# Fitting an antibody to a DsrE family protein

One glutamate stands out on a helix of this DsrE family protein from Thermithiobacillus: both chains of the starting antibody Fv reach toward it. Every structure and outcome here is computed, so read each effect on binding as a prediction, not a measurement.

Target: MHWTIIIQSSPDAPQNPAFTALRLAGAAVADGEKVCLFLVEGALQLALQSPDIQGDEHFQAQRDMLLEYIEIGMNVQACGMCLTRECKNEGDLLPGVAKGSMKTLVASIRNSDRVLTF

Starting antibody: VH: EVKLLESGPGLVAPSESLSITCTISGFFNDAGMVSWIRQPPGKGLEWLGVILMLDIELFNSLFKSRLSITRDNSKSQVFLEMDSLQTDDTAMYYCAKRGVGKKMRYWGQGTSVTVSS VL: EIVMTQSPKFMSTSIGDRVNITCKATQNIDKKVTWYQQKPGQSPQALIFLGKYLYTGVPARFTGSGSGTDFTLTINNVKSEDLADYFCLQRQSSPRTFGSGTKLEIK

The predicted pose of the binder on its target:
């Protein structure tokens, strides 16, 4: 099956919604699901080459999970409008993270059997 | 500096099992991806599988029924187990670790496994 | 299974030359190619991921290009330490598959 997982929460948000989303994405891939991650708002920090937040072990663990998922071929997109609002561009993203849009998100959702938001 | 060292049995009889240990030293961060790759004599590389952070495992579907990858972070070790070996499983076996950030640069020296009666 | 057809199988070149090594995939793999170098008697080392991005510490004379099905590793200003086997790897689908390799020798 195909899943779209939307992460909007900052990696430092209370109760760790971004971390939970990343753990779920990995478990879904291990169970044979095809996952598309879509990063918006505060979650953009996970995808920036030079994040604006201070990295602690918890942030770095989430970032390493994302990088592992890119390495295994997971489709990862970051919201282009969010980039523009932060005065950033596609070149500021980690290699392997595509610049996405509401159009590409709608396409991902349309092709998905499950859609989850964190 | 991160270093990886594979340790295996060398010689295995057909139909028996293989167990290889990858020991990671130098930097003691337990997080991160460890992959297993093999290289049969005179041939190219074959990807076997990977263990990710939080012990999520992905396997090459051609080997999935015969493989197990596990980790013991307290010893900085990752283990490859393969069942029902045949002579065409003869190869150099490597573990490889992704470093922190964008680096996937650390491979072990490899351990040679010969499957022969 | 995605087959990666790598060419040439063997190449002999001189120090300072420019070398191109190609991989062709049987299906569209987007940009999901990793290039490896294996020096004699050593294990493989990664050079380039996602078709064009250098791993940290890899000399800038290595470049990668291509997308879809056709990919090229270029070595500019070949040096004696570039004597190695070179492999591509696709990461689009399971099983992950390597090209058969290109042996680069220095005259």
């Amino acid at each position: 099956m195909h899943w779209t997982i939307i992460i909007q929460s900052s990696p430092d948000a209370p109760q760790n919604p971004a971390f939970t989303a990343l753990r779920l994405a990995g478990a879904a891939v291990a169970d044979g699901e095809k996952v598309c991650l879509f990063l918006v708002e505060g979650a953009l920090q996970l995808a920036l080459q030079s994040p604006d937040i201070q990295g602690d072990e918890h942030f770095q663990a989430q970032r390493d999970m994302l990088l592992e998922y890119i390495e295994i071929g997971m489709n990862v997109q970051a919201c282009g409008m969010c980039l523009t609002r932060e005065c950033k561009n596609e070149g500021d993203l980690l290699p392997g993270v595509a610049k996405g849009s509401m159009k590409t998100l709608v396409a991902s959702i349309r092709n998905s059997d499950r859609v989850l938001t964190f | 500096e991160v270093k990886l060292l594979e340790s295996g049995p060398g010689l295995v009889a057909p139909s028996e099992s293989l167990s290889i240990t990858c020991t990671i030293s130098g930097f003691f961060n337990d997080a991160g991806m460890v992959s297993w790759i093999r290289q049969p004599p005179g041939k190219g590389l074959e990807w076997l599988g990977v263990i990710l952070m939080l012990d999520i495992e992905l396997f090459n579907s051609l080997f999935k029924s015969r493989l197990s990858i596990t980790r013991d972070n307290s010893k900085s070790q990752v283990f490859l187990e393969m069942d029902s070996l045949q002579t065409d499983d003869t190869a150099m076996y490597y573990c490889a670790k992704r470093g922190v950030g964008k680096k996937m640069r650390y491979w072990g020296q490899g351990t040679s496994v010969t499957v022969s009666s | 299974e995605i087959v990666m057809t790598q060419s040439p199988k063997f190449m002999s070149t001189s120090i300072g030359d420019r070398v191109n090594i190609t991989c062709k995939a049987t299906q569209n793999i987007d940009k999901k190619v990793t290039w490896y170098q294996q020096k004699p008697g050593q294990s493989p080392q990664a050079l380039i991921f996602l078709g064009k991005y250098l791993y940290t510490g890899v000399p800038a004379r290595f470049t990668g290009s291509g997308s879809g099905t056709d990919f090229t590793l270029t070595i500019n200003n070949v040096k004696s330490e570039d004597l190695a086997d070179y492999f591509c790897l696709q990461r689009q689908s399971s099983p992950r598959t390597f090209g058969s390799g290109t042996k680069l020798e220095i005259k």

Numbering runs sequentially along each chain, and antibody residues are marked heavy or light. The glutamate is target E71. Each candidate edits the reference, the best design so far.

## 1. What do light Q92→Y and R96→Q do in CDR-L3?

Result: The modelled interface improves, and both edits enter the reference. Light Q96 hydrogen-bonds to the backbone of target E71, where arginine only grazed I72. Position 92, previously without steady contact, now brushes target I72 and G73, and light R91 gains a backbone hydrogen bond with G73. The new bonds plausibly help, but neither edit can be credited alone.

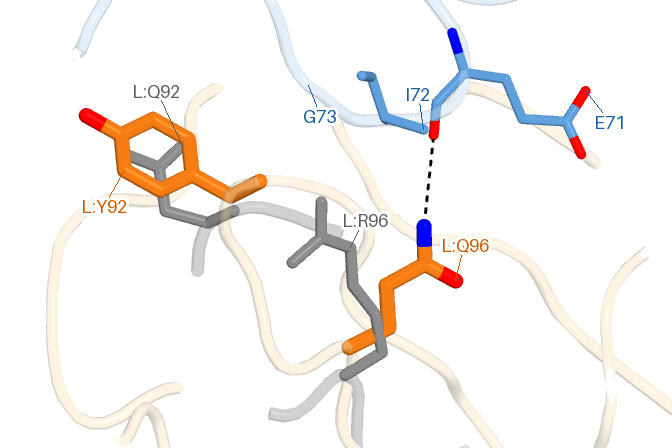
Light Q92→Y and R96→Q, with old side chains gray, new ones orange and target E71, I72 and G73 blue. Each close-up shows one of several predicted models, with close polar atoms joined by dashes; some don't hold up in repeat predictions, and the text doesn't count them.

## 2. How do heavy L54→F and L58→A fare in CDR-H2?

Result: The modelled interface deteriorates sharply. Heavy F54 keeps target M65 and trades R23 for F19, while heavy A58 loses leucine's packing against target V29 and I72. Heavy R98's salt bridge to target D64 and light Q96's hydrogen bond also disappear. Lost hydrophobic contact is a plausible cause, though either edit could be responsible.

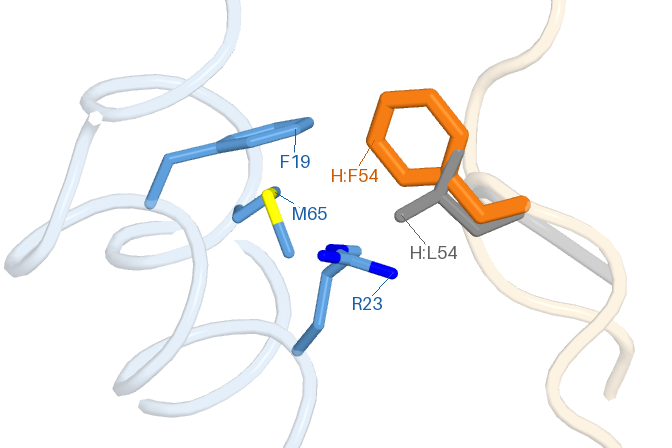
Heavy L54→F beside target F19, R23 and M65.

## 3. What about heavy L54→G alone?

Result: The modelled interface holds steady, so the reference stays. Glycine gives up leucine's contacts with target R23 and M65, suggesting that they contribute little.

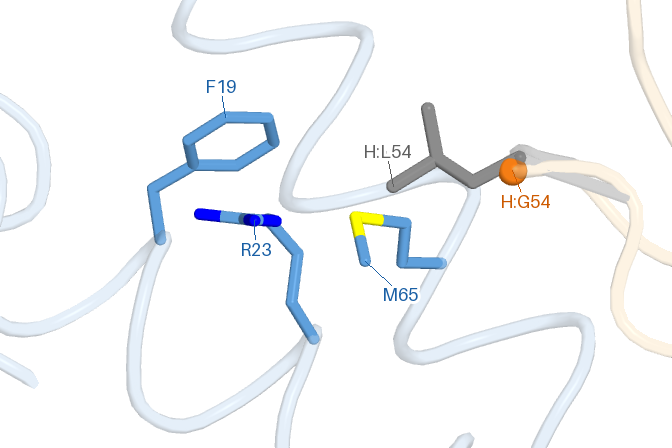
Heavy L54→G beside target F19, R23 and M65.

## 4. What follows from heavy M53→P and light L50→G?

Result: There is a large deterioration in the modelled interface. In CDR-H2, proline keeps target M65 but loses A61, D64 and E68, including a backbone hydrogen bond to E68, perhaps because it has no amide hydrogen. In CDR-L2, glycine abandons target P95 and G96. Heavy M33 and L52 also lose contacts, and gains at light Y53 and Y55 do not compensate.

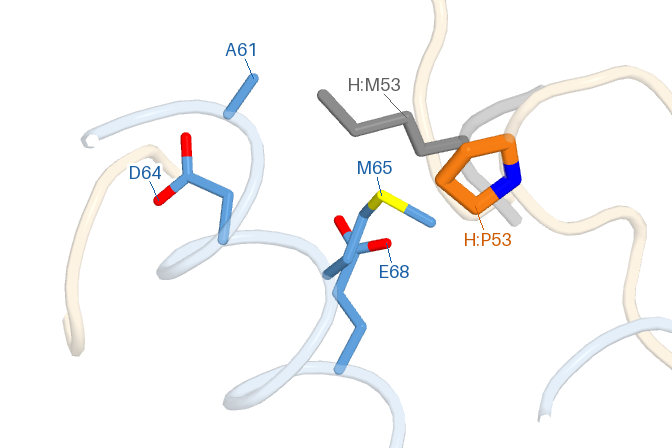
Heavy M53→P with target A61, D64, M65 and E68.

## 5. Does light S93→T matter?

Result: The modelled interface is essentially unchanged, and serine stays. Both small hydroxyl side chains merely graze target K34 from CDR-L3.

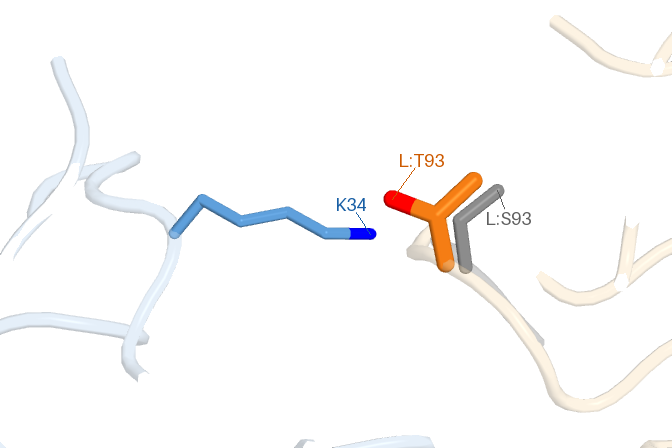
Light S93→T near target K34.

## 6. What does heavy K102→M do in CDR-H3?

Result: This candidate improves the modelled interface and becomes the reference. Lysine had no steady contact, whereas methionine rests against target L67 on the helix and P95 in a loop. A flexible, uncharged side chain appears to suit this hydrophobic patch.

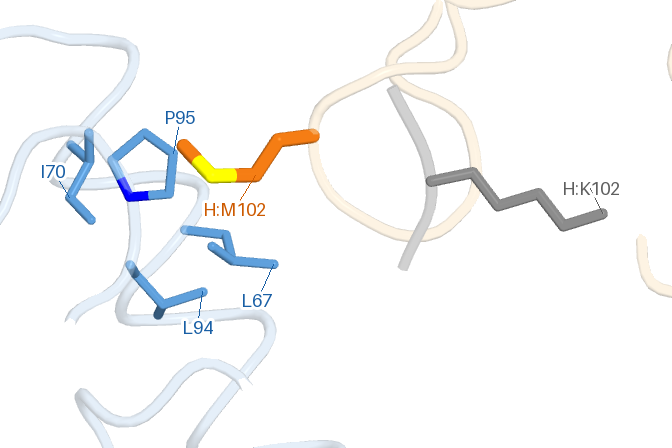
Heavy K102→M with target L67, I70, L94 and P95, the old binder overlaid on the new pose.

## 7. How do heavy L52→I and light F49→W fare?

Result: The modelled interface deteriorates markedly. In CDR-H2, isoleucine keeps target Y69 but loses E68 and I72. The framework tryptophan presses on target P95, which phenylalanine only grazed. Meanwhile light L50 loses target G96, and heavy L54 shifts from target M65 to R23. Altered branching or added bulk may disturb the fit.

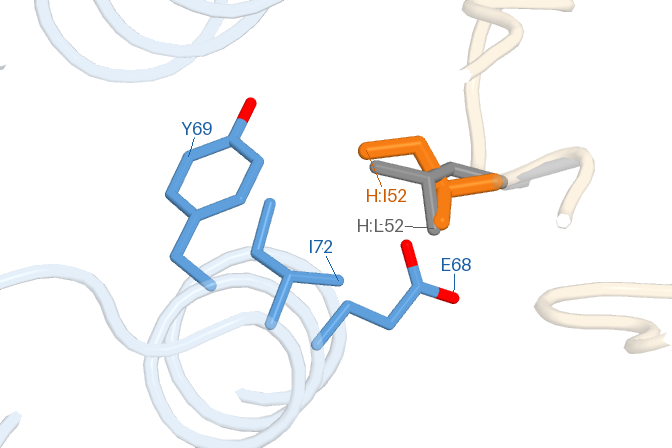
Heavy L52→I with target E68, Y69 and I72.

## 8. What happens with light Y53→M in CDR-L2?

Result: Little changes in the modelled interface, and tyrosine stays. Its ring lies against target P95, which methionine hardly reaches, so close packing here seems optional.

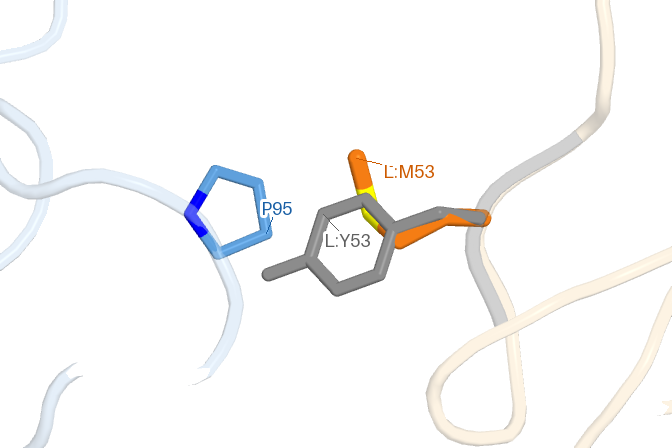
Light Y53→M beside target P95.

## 9. What is the effect of light Y92→G?

Result: The modelled interface stays level, and the reference stands. Faint contacts with target K34 and I72 vanish, leaving G73, and light R91 loses its backbone bond to that glycine. The tyrosine looks dispensable, which hints that light Q96 mattered more in candidate 1.

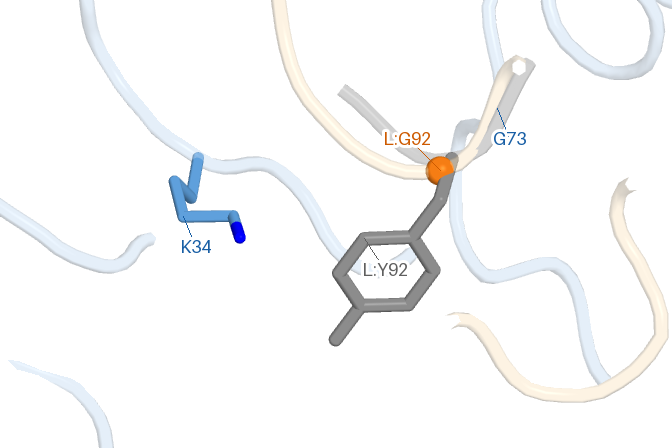
Light Y92→G near target K34 and G73.

## 10. What do heavy G32→Y and light L50→R do together?

Result: The modelled interface deteriorates. In CDR-H1, tyrosine grazes target E68 as glycine did, and the arginine keeps leucine's contacts with target P95 and G96. Heavy L54 gains target R23. These contacts do not explain the decline.

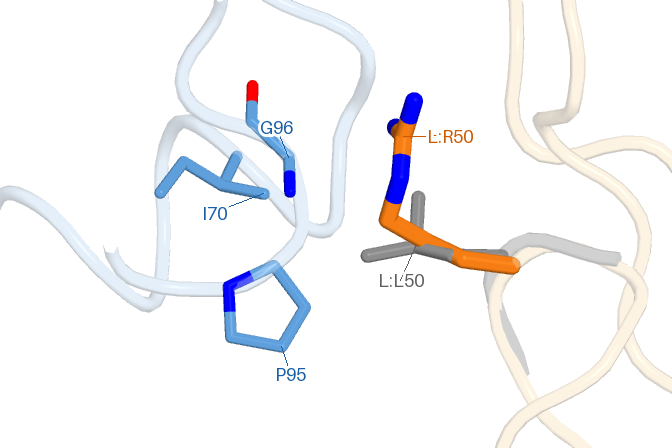
Light L50→R with target I70, P95 and G96.

## 11. How does heavy R98→I fare in CDR-H3?

Result: With this edit the modelled interface deteriorates. A salt bridge to target D64 gives way to packing against E71, and heavy M102 moves from target P95 to I70. The lost charge, the branched shape or the neighbour's shift could be responsible.

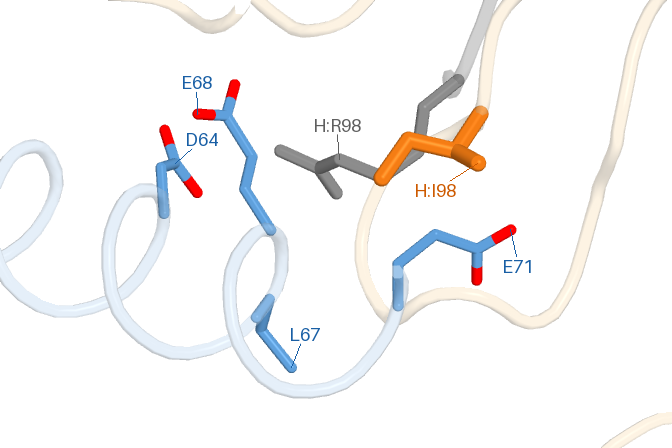
Heavy R98→I with target D64, L67, E68 and E71.

## 12. What comes of heavy G32→K and I56→H?

Result: The modelled interface is about the same, and neither edit is kept. Lysine forms a salt bridge with target D64, where glycine only brushed E68. In CDR-H2, histidine retains target G26 and A30 and adds packing and a hydrogen bond to A27's backbone. Heavy L52 loses target Y69, which may offset the gains.

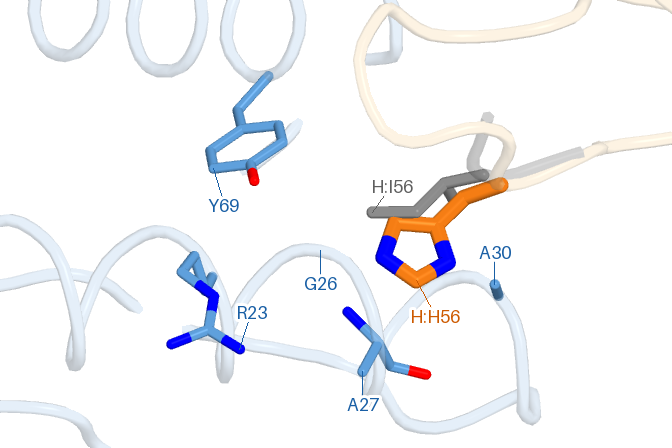
Heavy I56→H with target R23, G26, A27, A30 and Y69.

## 13. What about heavy M33→L with R98→M?

Result: The modelled interface holds level, leaving the reference in place. In CDR-H1, leucine keeps target E68 and E71 and adds a backbone hydrogen bond to E68. Heavy M98 exchanges the salt bridge for packing along target L67, E68 and E71, so that bridge seems replaceable, at least in this pairing.

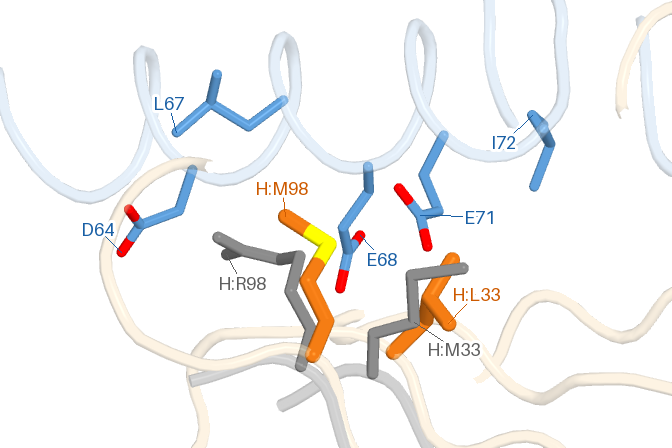
Heavy M33→L and R98→M with target D64, L67, E68, E71 and I72.

## 14. How do light R91→T and Y92→I fare?

Result: No clear change emerges in the modelled interface, and neither edit is adopted. Threonine loses the salt bridge and packing with target E71 but keeps the backbone bond to G73, while isoleucine, like tyrosine, only skims the surface. Light K32 gains a hydrogen bond to target M74's backbone, possibly compensating.

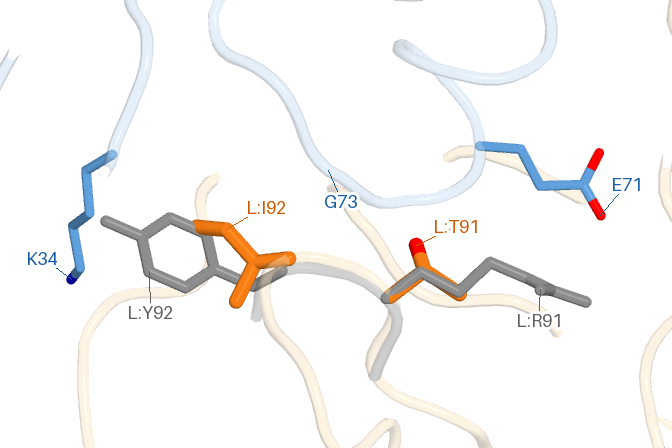
Light R91→T and Y92→I with target K34, E71 and G73.

## 15. What does heavy L52→T do?

Result: The modelled interface barely moves, and leucine stays. Packing against target E68, Y69 and I72 dwindles to a touch on E68. Neighbours may make up for it: heavy M33 reaches target I72, and heavy N29 hydrogen-bonds to target D64. Lost packing at this position therefore seems insufficient to explain candidate 7.

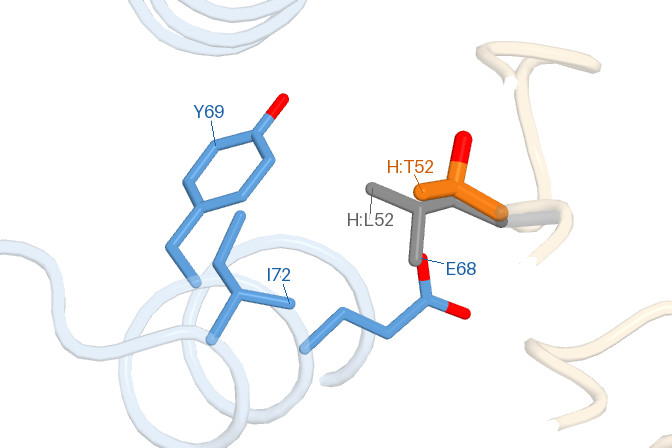
Heavy L52→T with target E68, Y69 and I72.

## 16. Does light Y53→L matter?

Result: The modelled interface is much as before, so the reference remains. Leucine sits against target P95 as tyrosine does, suggesting that an aromatic ring is unnecessary.

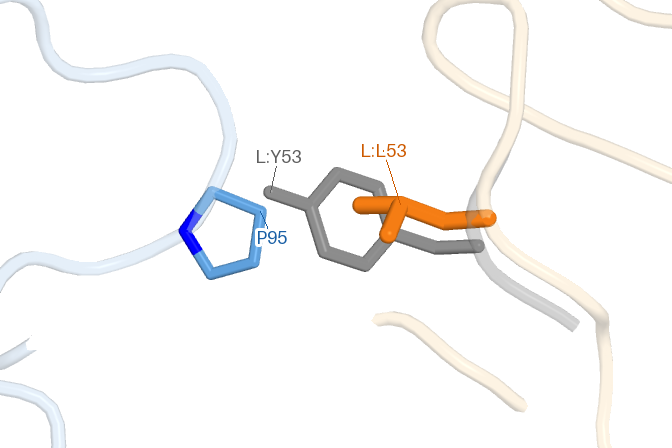
Light Y53→L beside target P95.

## 17. What follows from heavy R98→K and light Y92→L?

Result: The modelled interface stays comparable, and neither edit is kept. Lysine leans on target L67 instead of pairing with D64, and leucine, like tyrosine, brushes I72 and G73. Light K32 gains a bond to target M74, while heavy I56 loses target A30. With candidates 11 and 13, this suggests that a long, flexible side chain at heavy 98 matters more than the salt bridge.

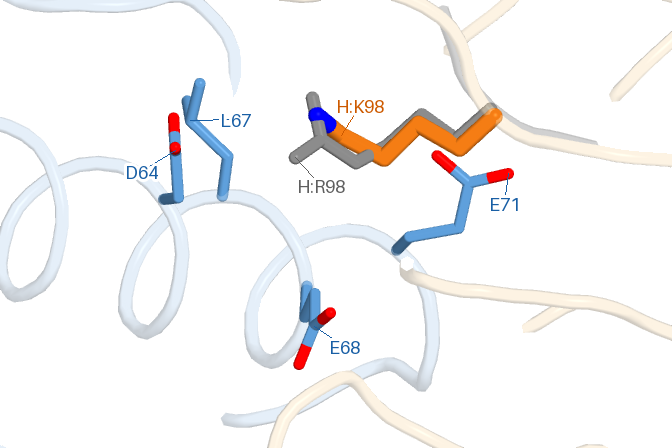
Heavy R98→K with target D64, L67, E68 and E71.

## What this target wants

The best design is candidate 6, carrying light Q92→Y, light R96→Q and heavy K102→M. Its modelled interface improves greatly on the start and is predicted with confidence.

Final antibody: VH: EVKLLESGPGLVAPSESLSITCTISGFFNDAGMVSWIRQPPGKGLEWLGVILMLDIELFNSLFKSRLSITRDNSKSQVFLEMDSLQTDDTAMYYCAKRGVGMKMRYWGQGTSVTVSS VL: EIVMTQSPKFMSTSIGDRVNITCKATQNIDKKVTWYQQKPGQSPQALIFLGKYLYTGVPARFTGSGSGTDFTLTINNVKSEDLADYFCLQRYSSPQTFGSGTKLEIK

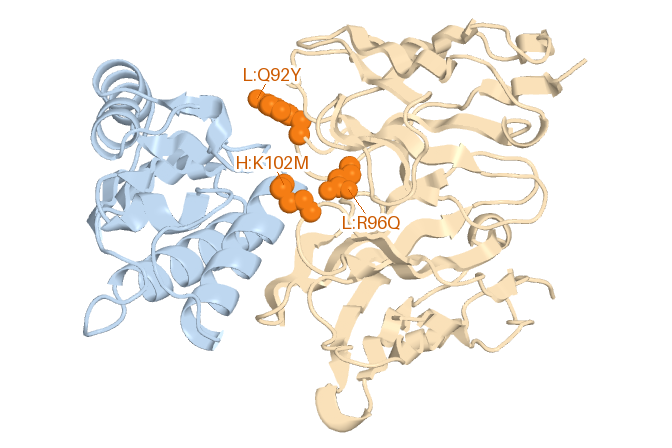
The final complex, with the target pale blue, the antibody pale orange and side chains that differ from the start as orange spheres.

The predictions favor hydrophobic cover over the target's helices, supplied by heavy M33 and by CDR-H2, including heavy M53 against target M65 and E68 and heavy L58 against target V29 and I72. Methionine at heavy 102, spanning target L67 and P95, is the only gain traced to a single edit. Light L50 and Y53 also cover that proline.

Polar contacts complete the site. Heavy R105 and light R91 form salt bridges with target E71, heavy R98 pairs with target D64, and light K32 and R91 bond to target G73's backbone. The bridges from light 91 and heavy 98 appear replaceable, and glutamine seems preferable to arginine at light 96. Light 53, 92 and 93 tolerate the substitutions tried, and heavy 52 and 54 can each shrink.

The predictions disfavor isoleucine at heavy 98, where long, flexible side chains fare better. They also suggest caution with proline at heavy 53, alanine at heavy 58, tryptophan at light 49 and replacing light L50, although each was tried only alongside another edit.